The target is Profilin-A from flowering plants (Mesangiospermae).

Target sequence: MSWQTYVDEHLMCEIEGHHLTSAAIVGHDGTVWAQSAAFPQFKPEEMTNIMKDFDEPGFLAPTGLFLGPTKYMVIQGEPGAVIRGKKGSGGITVKKTGQALVVGIYDEPMTPGQCNMVVERLGDYLVEQGL

Starting antibody Fv, with heavy and light chains each numbered sequentially: VH: QVQLQQSDAELVKPGASVKISCKASGYDLIEEYIHWVKQKPEQGLEWIGYIKPSTGETKYNEKFKGKATLTADKSSSTAYMQLNSLTSEDSAVYFCKMLDPDYWGQGTTLTVSS VL: DIVMTQSQKFMSTSLGNRVSVTCKASQNIYANLAWFQQKPGQSPKTLIYSASFRESGVPDRFTGSGSGTDFTLTINNVQSEDLAEYFCQQDDFYPFTFGGGTKLEIK

The predicted pose of the binder on its target:
Amino acid sequence: MSWQTYVDEHLMCEIEGHHLTSAAIVGHDGTVWAQSAAFPQFKPEEMTNIMKDFDEPGFLAPTGLFLGPTKYMVIQGEPGAVIRGKKGSGGITVKKTGQALVVGIYDEPMTPGQCNMVVERLGDYLVEQGL
Amino acid sequence: QVQLQQSDAELVKPGASVKISCKASGYDLIEEYIHWVKQKPEQGLEWIGYIKPSTGETKYNEKFKGKATLTADKSSSTAYMQLNSLTSEDSAVYFCKMLDPDYWGQGTTLTVSS
Amino acid sequence: DIVMTQSQKFMSTSLGNRVSVTCKASQNIYANLAWFQQKPGQSPKTLIYSASFRESGVPDRFTGSGSGTDFTLTINNVQSEDLAEYFCQQDDFYPFTFGGGTKLEIK
Repeated sequence: MSWQTYVDEHLMCEIEGHHLTSAAIVGHDGTVWAQSAAFPQFKPEEMTNIMKDFDEPGFLAPTGLFLGPTKYMVIQGEPGAVIRGKKGSGGITVKKTGQALVVGIYDEPMTPGQCNMVVERLGDYLVEQGL
Repeated sequence: QVQLQQSDAELVKPGASVKISCKASGYDLIEEYIHWVKQKPEQGLEWIGYIKPSTGETKYNEKFKGKATLTADKSSSTAYMQLNSLTSEDSAVYFCKMLDPDYWGQGTTLTVSS
Repeated sequence: DIVMTQSQKFMSTSLGNRVSVTCKASQNIYANLAWFQQKPGQSPKTLIYSASFRESGVPDRFTGSGSGTDFTLTINNVQSEDLAEYFCQQDDFYPFTFGGGTKLEIK
């Protein structure tokens, strides 16, 4: 299964009538392995800061999570494993695997729970596969 | 200033229908979702569903399917909830609400009395 | 459906005291919880979103805490205008569900 197939079929899939706004799978170095058409352009330092929070939990909380044009307020995540952010009625979930970051961006009507479920179930599967 | 203005209190007979309105002023509802909430004394709050006025997209709490019908008129920035086959269990205060920006309507009291 | 439980239906306190209103979810909802204040005869007003973040215009004496299944709204330095009913609500999954409410009385 290609990385683009993971994005298109396992991240951008319908869940209870809703979809992520955009999604991507990104290497720990910030290299995009696959992304949906609407995934924002981002700066390399934005991924570096995300990785730093995984290494040093709490790093992003005082300043926020920046990705492309959007700043997310960092909300409760799973230290070293999941970073979650909130912006208005939308948000972001970033799941760390052994080799990659699984990223999902949502807005209303998708709920944070639906986003977390989609992103984290793929991330957990990849971790199980040694990825 | 943004407000969600709901229609006035209603007194209706069992078996009738009622249509409650929720009009946004100072804000354009094109990209927004309007949620509806029922509140009965001692039974608390229940989410009914949402509508996106620009597209007509809806989602309902299963409990209210067949009871409530959500519609909207995007040109007037007004959402509507129709309640059918009214019984005394439908007597409640009904609110409309936006999630972002976070606003509540003032509520519409519905009394179903024989 | 996700059940939200507020075990205390009534609480009584005095001005200036600190009170805590609790809310428990039937499953992990992470931080996807809001707190509402409803004064008699009024619509609800959002106080806290995402478990711990205050809405604009809400006094600092209102704080939210908790994650997972156990959540707390703390009101420091209780004022007379805090006489209200307080509800929690989860927005993790549809249908959105509310706690049964806690009525705060001020002696």

All structures and changes in binding described here come from computation, not measurement.

The first design, light F93P in CDR-L3, is predicted to be a far worse binder than the start. Phe93 rests against Gly113, Gln114 and Met117 on a target helix, whereas with proline the complex cannot be modelled with confidence. Proline removes the aromatic surface and constrains the loop backbone, and either could be responsible. The start remains the running best.

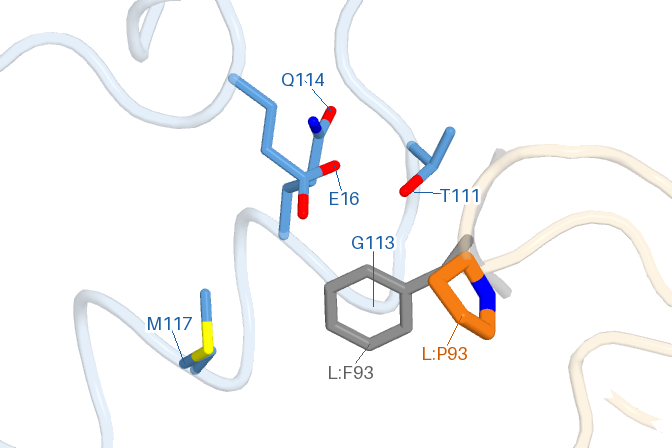
Light F93P overlaid on the earlier pose near target Gly113, Gln114 and Met117, with the old side chain gray, the new one orange and target residues blue. The close-ups each come from a single predicted structure, whose polar contacts are dashed; only those that persist from model to model count as bonds in the text.

Heavy L99R, in CDR-H3, outperforms the running best by a wide margin in the prediction. Leu99 lies against Glu108 in a target loop but offers nothing to its charge. Arginine keeps that contact and adds a salt bridge, so pairing the carboxylate with a long, basic side chain probably explains the gain. This design becomes the running best.

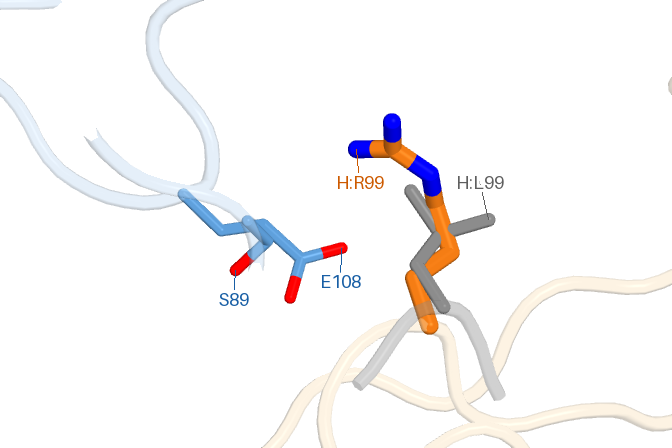
Heavy L99R with target Ser89 and Glu108.

After heavy E32K, in CDR-H1, the binder is predicted to bind tighter. Neither glutamate nor lysine touches the target consistently, and heavy Arg99 loses its packing against Glu108 while keeping the salt bridge, so the contacts do not explain the gain. The charge reversal may suit this acidic target at longer range. E32K is carried forward alongside L99R.

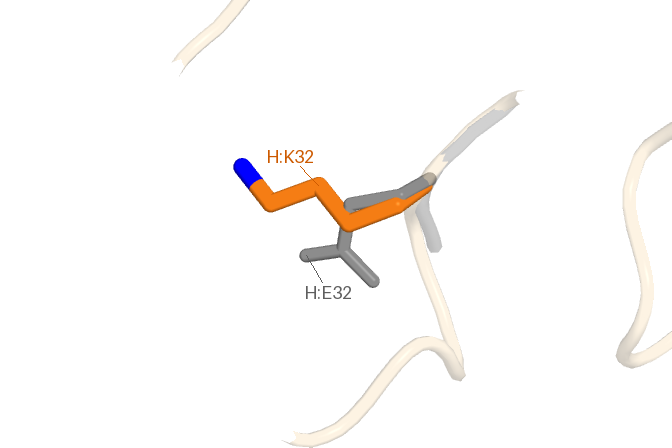
Heavy E32K, with no target residue near enough to draw.

Once heavy K52L is introduced in CDR-H2, the modelled interaction is essentially unaltered. Neither lysine nor leucine makes a lasting contact with the target, which may be why trading a charge for a hydrophobic group matters so little here. Lys52 stays.

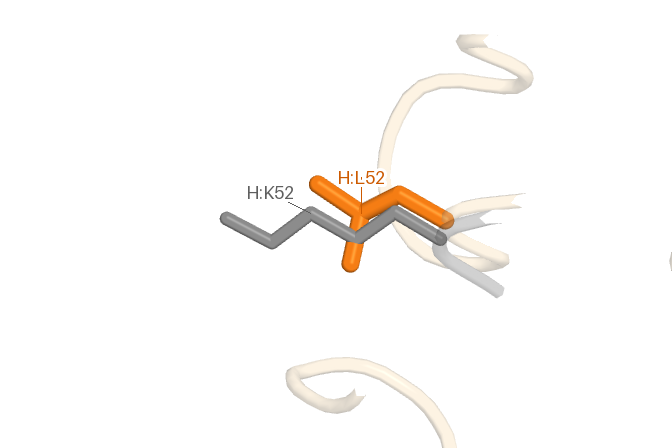
Heavy K52L, with no target residue in close range.

Relative to the running best, light D92L in CDR-L3 makes a much poorer predicted binder. The backbone of Asp92 hydrogen-bonds to target Thr111 and to the backbone of Gly113, where a loop runs into the helix, and its side chain also bonds to the Gly113 backbone. With leucine, no reliable binding pose emerges. A bulky, nonpolar group may fit badly beside these closely paired backbones, and the substitution is dropped.

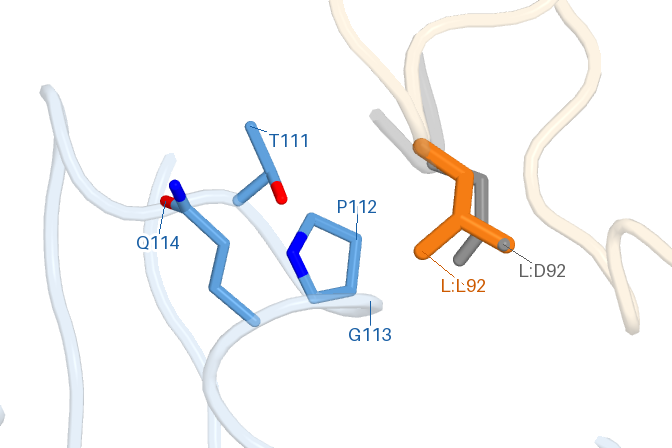
Light D92L overlaid on the earlier pose, with target Thr111, Pro112, Gly113 and Gln114.

Heavy D100E, in CDR-H3, is expected to be a neutral change for binding. Asp100 sits against the target loop at Gly88 and Ser89 and hydrogen-bonds to the Ser89 backbone. The longer glutamate touches both residues but gives up the bond, which suggests that this bond contributes little. Asp100 is retained.

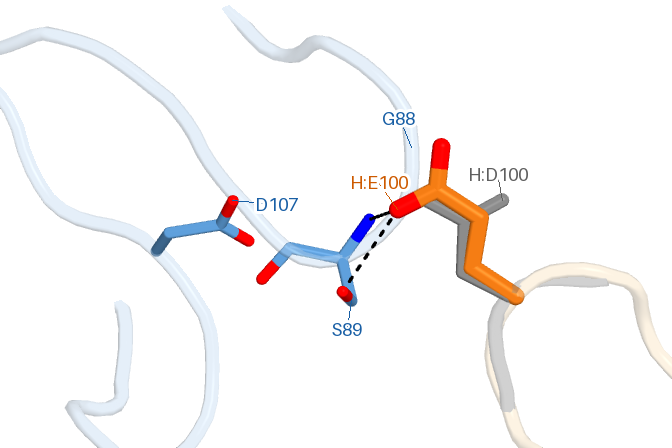
Heavy D100E with target Gly88, Ser89 and Asp107.

The design with heavy Y50N, in CDR-H2, is computed to fall far short of the running best. Tyr50 links two target loops, hydrogen-bonding to His18 and packing against Pro109. Asparagine holds on to neither. Although it can form hydrogen bonds, it appears too short to reach the histidine and has no ring to lay against the proline. Tyr50 stays.

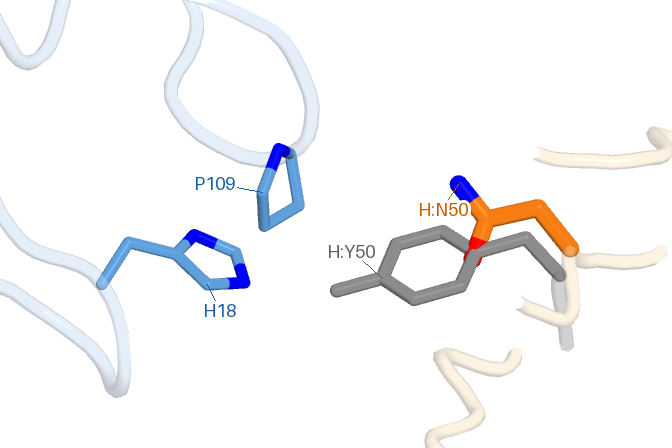
Heavy Y50N with target His18 and Pro109.

With light Y94N, in CDR-L3, the binder is predicted to bind more loosely. Tyr94 contacts His18, Pro109 and Thr111 and hydrogen-bonds to the Pro109 backbone, while asparagine only grazes His18 and Thr111. Elsewhere, heavy Lys59 gains a hydrogen bond to the backbone of target Glu16, and heavy Arg99 loses its salt bridge. The tyrosine seems to fill a space between target loops that a short side chain cannot, and it is kept.

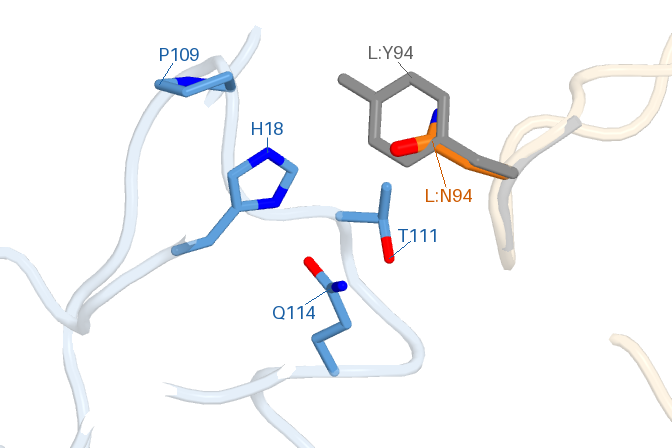
Light Y94N with target His18, Pro109, Thr111 and Gln114.

When light N32D is introduced in CDR-L1, the predicted interaction holds at about the same strength. Asparagine and aspartate are nearly identical in shape, and both lie against Pro112 at the start of the target helix. The added charge finds no partner, and the running best is unchanged.

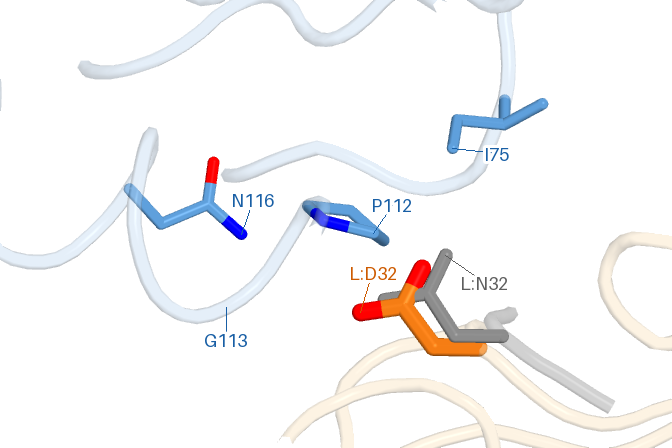
Light N32D with target Ile75, Pro112, Gly113 and Asn116.

Compared with the running best, light Y30D in CDR-L1 gives a better predicted binder. Tyr30 packs against Arg84 on a target strand, and aspartate replaces that contact with a salt bridge. The new pairing apparently outweighs having the like charge of target Glu78 nearby. Heavy Arg99 also regains its packing on Glu108, while light Phe93 loses touch with Met117. Y30D joins L99R and E32K in the running best.

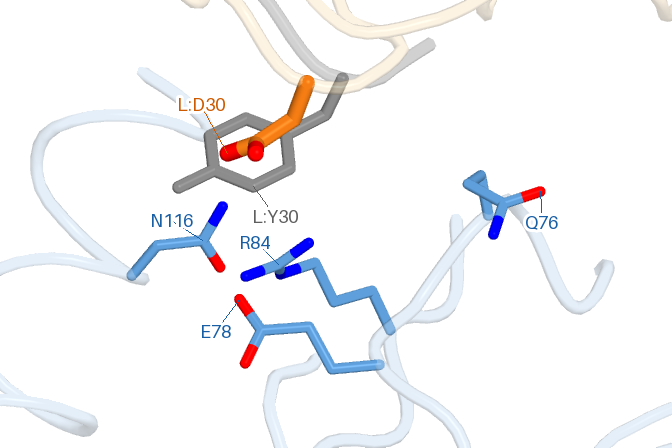
Light Y30D with target Gln76, Glu78, Arg84 and Asn116.

Heavy E57M, in CDR-H2, makes no real difference to the computed binding. Glu57 only brushes His18 and Pro109, whereas methionine settles against Pro109. A nonpolar side chain suits the proline ring, but this extra contact seems to add little, and it is not adopted.

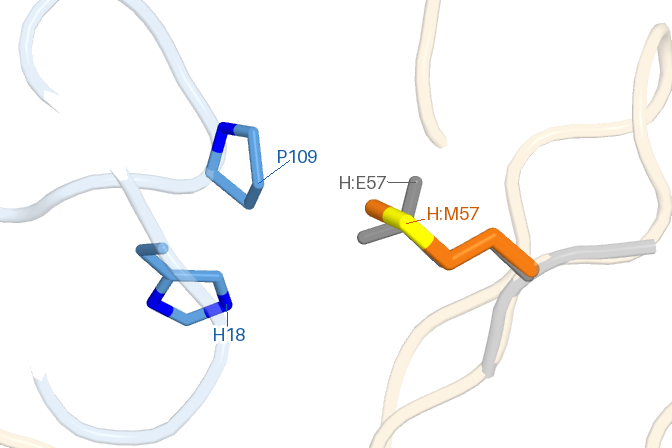
Heavy E57M with target His18 and Pro109.

Heavy Y33F, in CDR-H1, roughly matches the running best in predicted binding. Phenylalanine lies against Glu108 and Pro109 just as tyrosine does, so the hydroxyl appears dispensable. Light Tyr49 picks up a contact with target Met73 and light Phe93 recovers Met117, without a net benefit. Tyr33 stays.

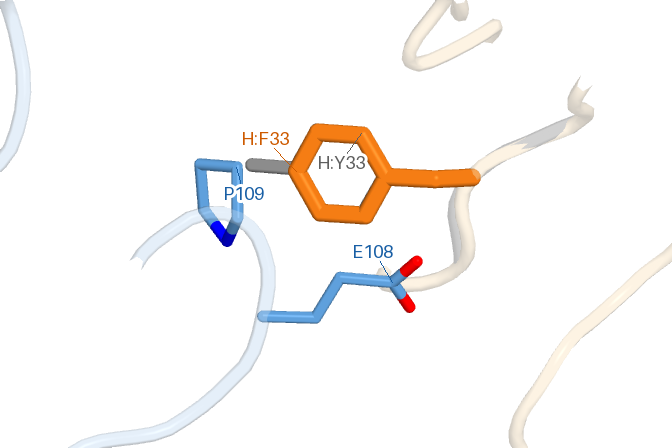
Heavy Y33F with target Glu108 and Pro109.

After light N32Y, the binder is expected to bind about as before. Tyrosine keeps the asparagine's contact with Pro112, reaches Ile75 and hydrogen-bonds to Asn116, and light Asp30 no longer sits close to Glu78. These changes look favorable, so the contacts leave the flat result unexplained. The position evidently has room for a ring, but Asn32 is retained.

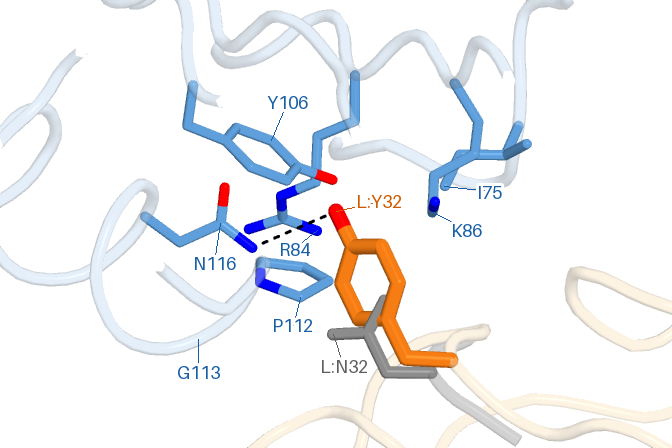
Light N32Y with target residues including Ile75, Pro112 and Asn116.

Once heavy K52L is introduced again, now on the running best that includes light Y30D, the computed interaction remains about the same. Both side chains still stay clear of the target, and the only contact gained is between light Phe93 and Met117. The substitution is again left out.

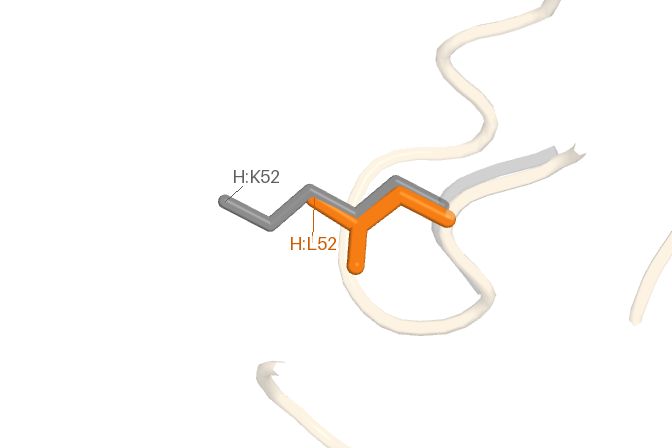
Heavy K52L in the design carrying light Y30D, with no target residue near enough to draw.

Relative to the running best, heavy Y33V yields a roughly equivalent predicted binder. Valine still touches Glu108 and Pro109, suggesting that this position needs no aromatic ring. Heavy Glu57 gains a hydrogen bond to His18 and light Phe93 regains Met117, while heavy Lys59 leaves His18 and heavy Arg99 loses both its packing and its salt bridge with Glu108. These shifts may offset one another, though they also caution against crediting the earlier L99R gain to the salt bridge alone. Tyr33 is kept.

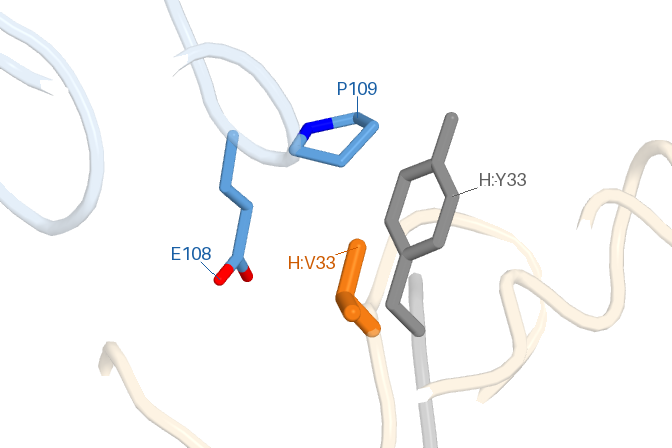
Heavy Y33V with target Glu108 and Pro109.

Light D92S is predicted to be about neutral for binding. Serine preserves both hydrogen bonds from the binder backbone, to Thr111 and Gly113, and gives up the one made by the aspartate side chain. Light Asp30 also gains packing against Arg84, and light Tyr49 against Met73. Taken with D92L, this suggests that the position needs no charge, only a small, polar residue that lets the backbones meet. Asp92 stays.

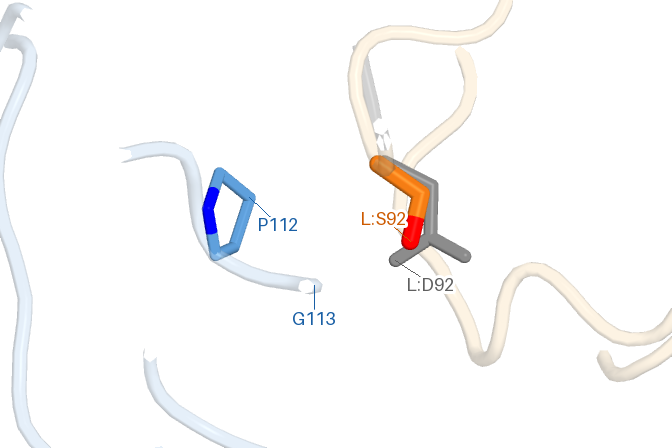
Light D92S with target Pro112 and Gly113.

The best design overall carries heavy L99R, heavy E32K and light Y30D. It is predicted to bind far better than the start, with a confidently modelled interface.

Final sequence: VH: QVQLQQSDAELVKPGASVKISCKASGYDLIEKYIHWVKQKPEQGLEWIGYIKPSTGETKYNEKFKGKATLTADKSSSTAYMQLNSLTSEDSAVYFCKMRDPDYWGQGTTLTVSS VL: DIVMTQSQKFMSTSLGNRVSVTCKASQNIDANLAWFQQKPGQSPKTLIYSASFRESGVPDRFTGSGSGTDFTLTINNVQSEDLAEYFCQQDDFYPFTFGGGTKLEIK

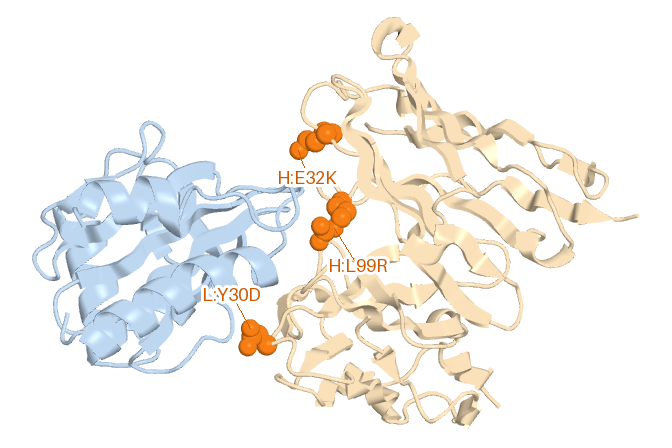
The whole final complex, with the target pale blue, the binder pale orange and side chains that differ from the start as orange spheres.

Against this target, the predictions favor a binder that grips the stretch from Glu108 into the following helix, together with His18, and complements the charges around it. They favor arginine at heavy 99, facing Glu108, and aspartate at light 30, facing Arg84, even though these sit near the like charges of target Lys86 and Glu78, respectively. Lysine is also preferred to glutamate at heavy 32, without direct contact.

The modelled interface relies on tyrosines at heavy 50 and light 94 to span His18 and Pro109, on phenylalanine at light 93 against the helix, and on a small, polar residue at light 92. The substitutions to avoid are asparagine for either tyrosine, proline at light 93 and leucine at light 92. Heavy 33, 52, 57 and 100 and light 32 tolerate the alternatives tried, but extra contacts at heavy 57 or light 32 bring no predicted gain.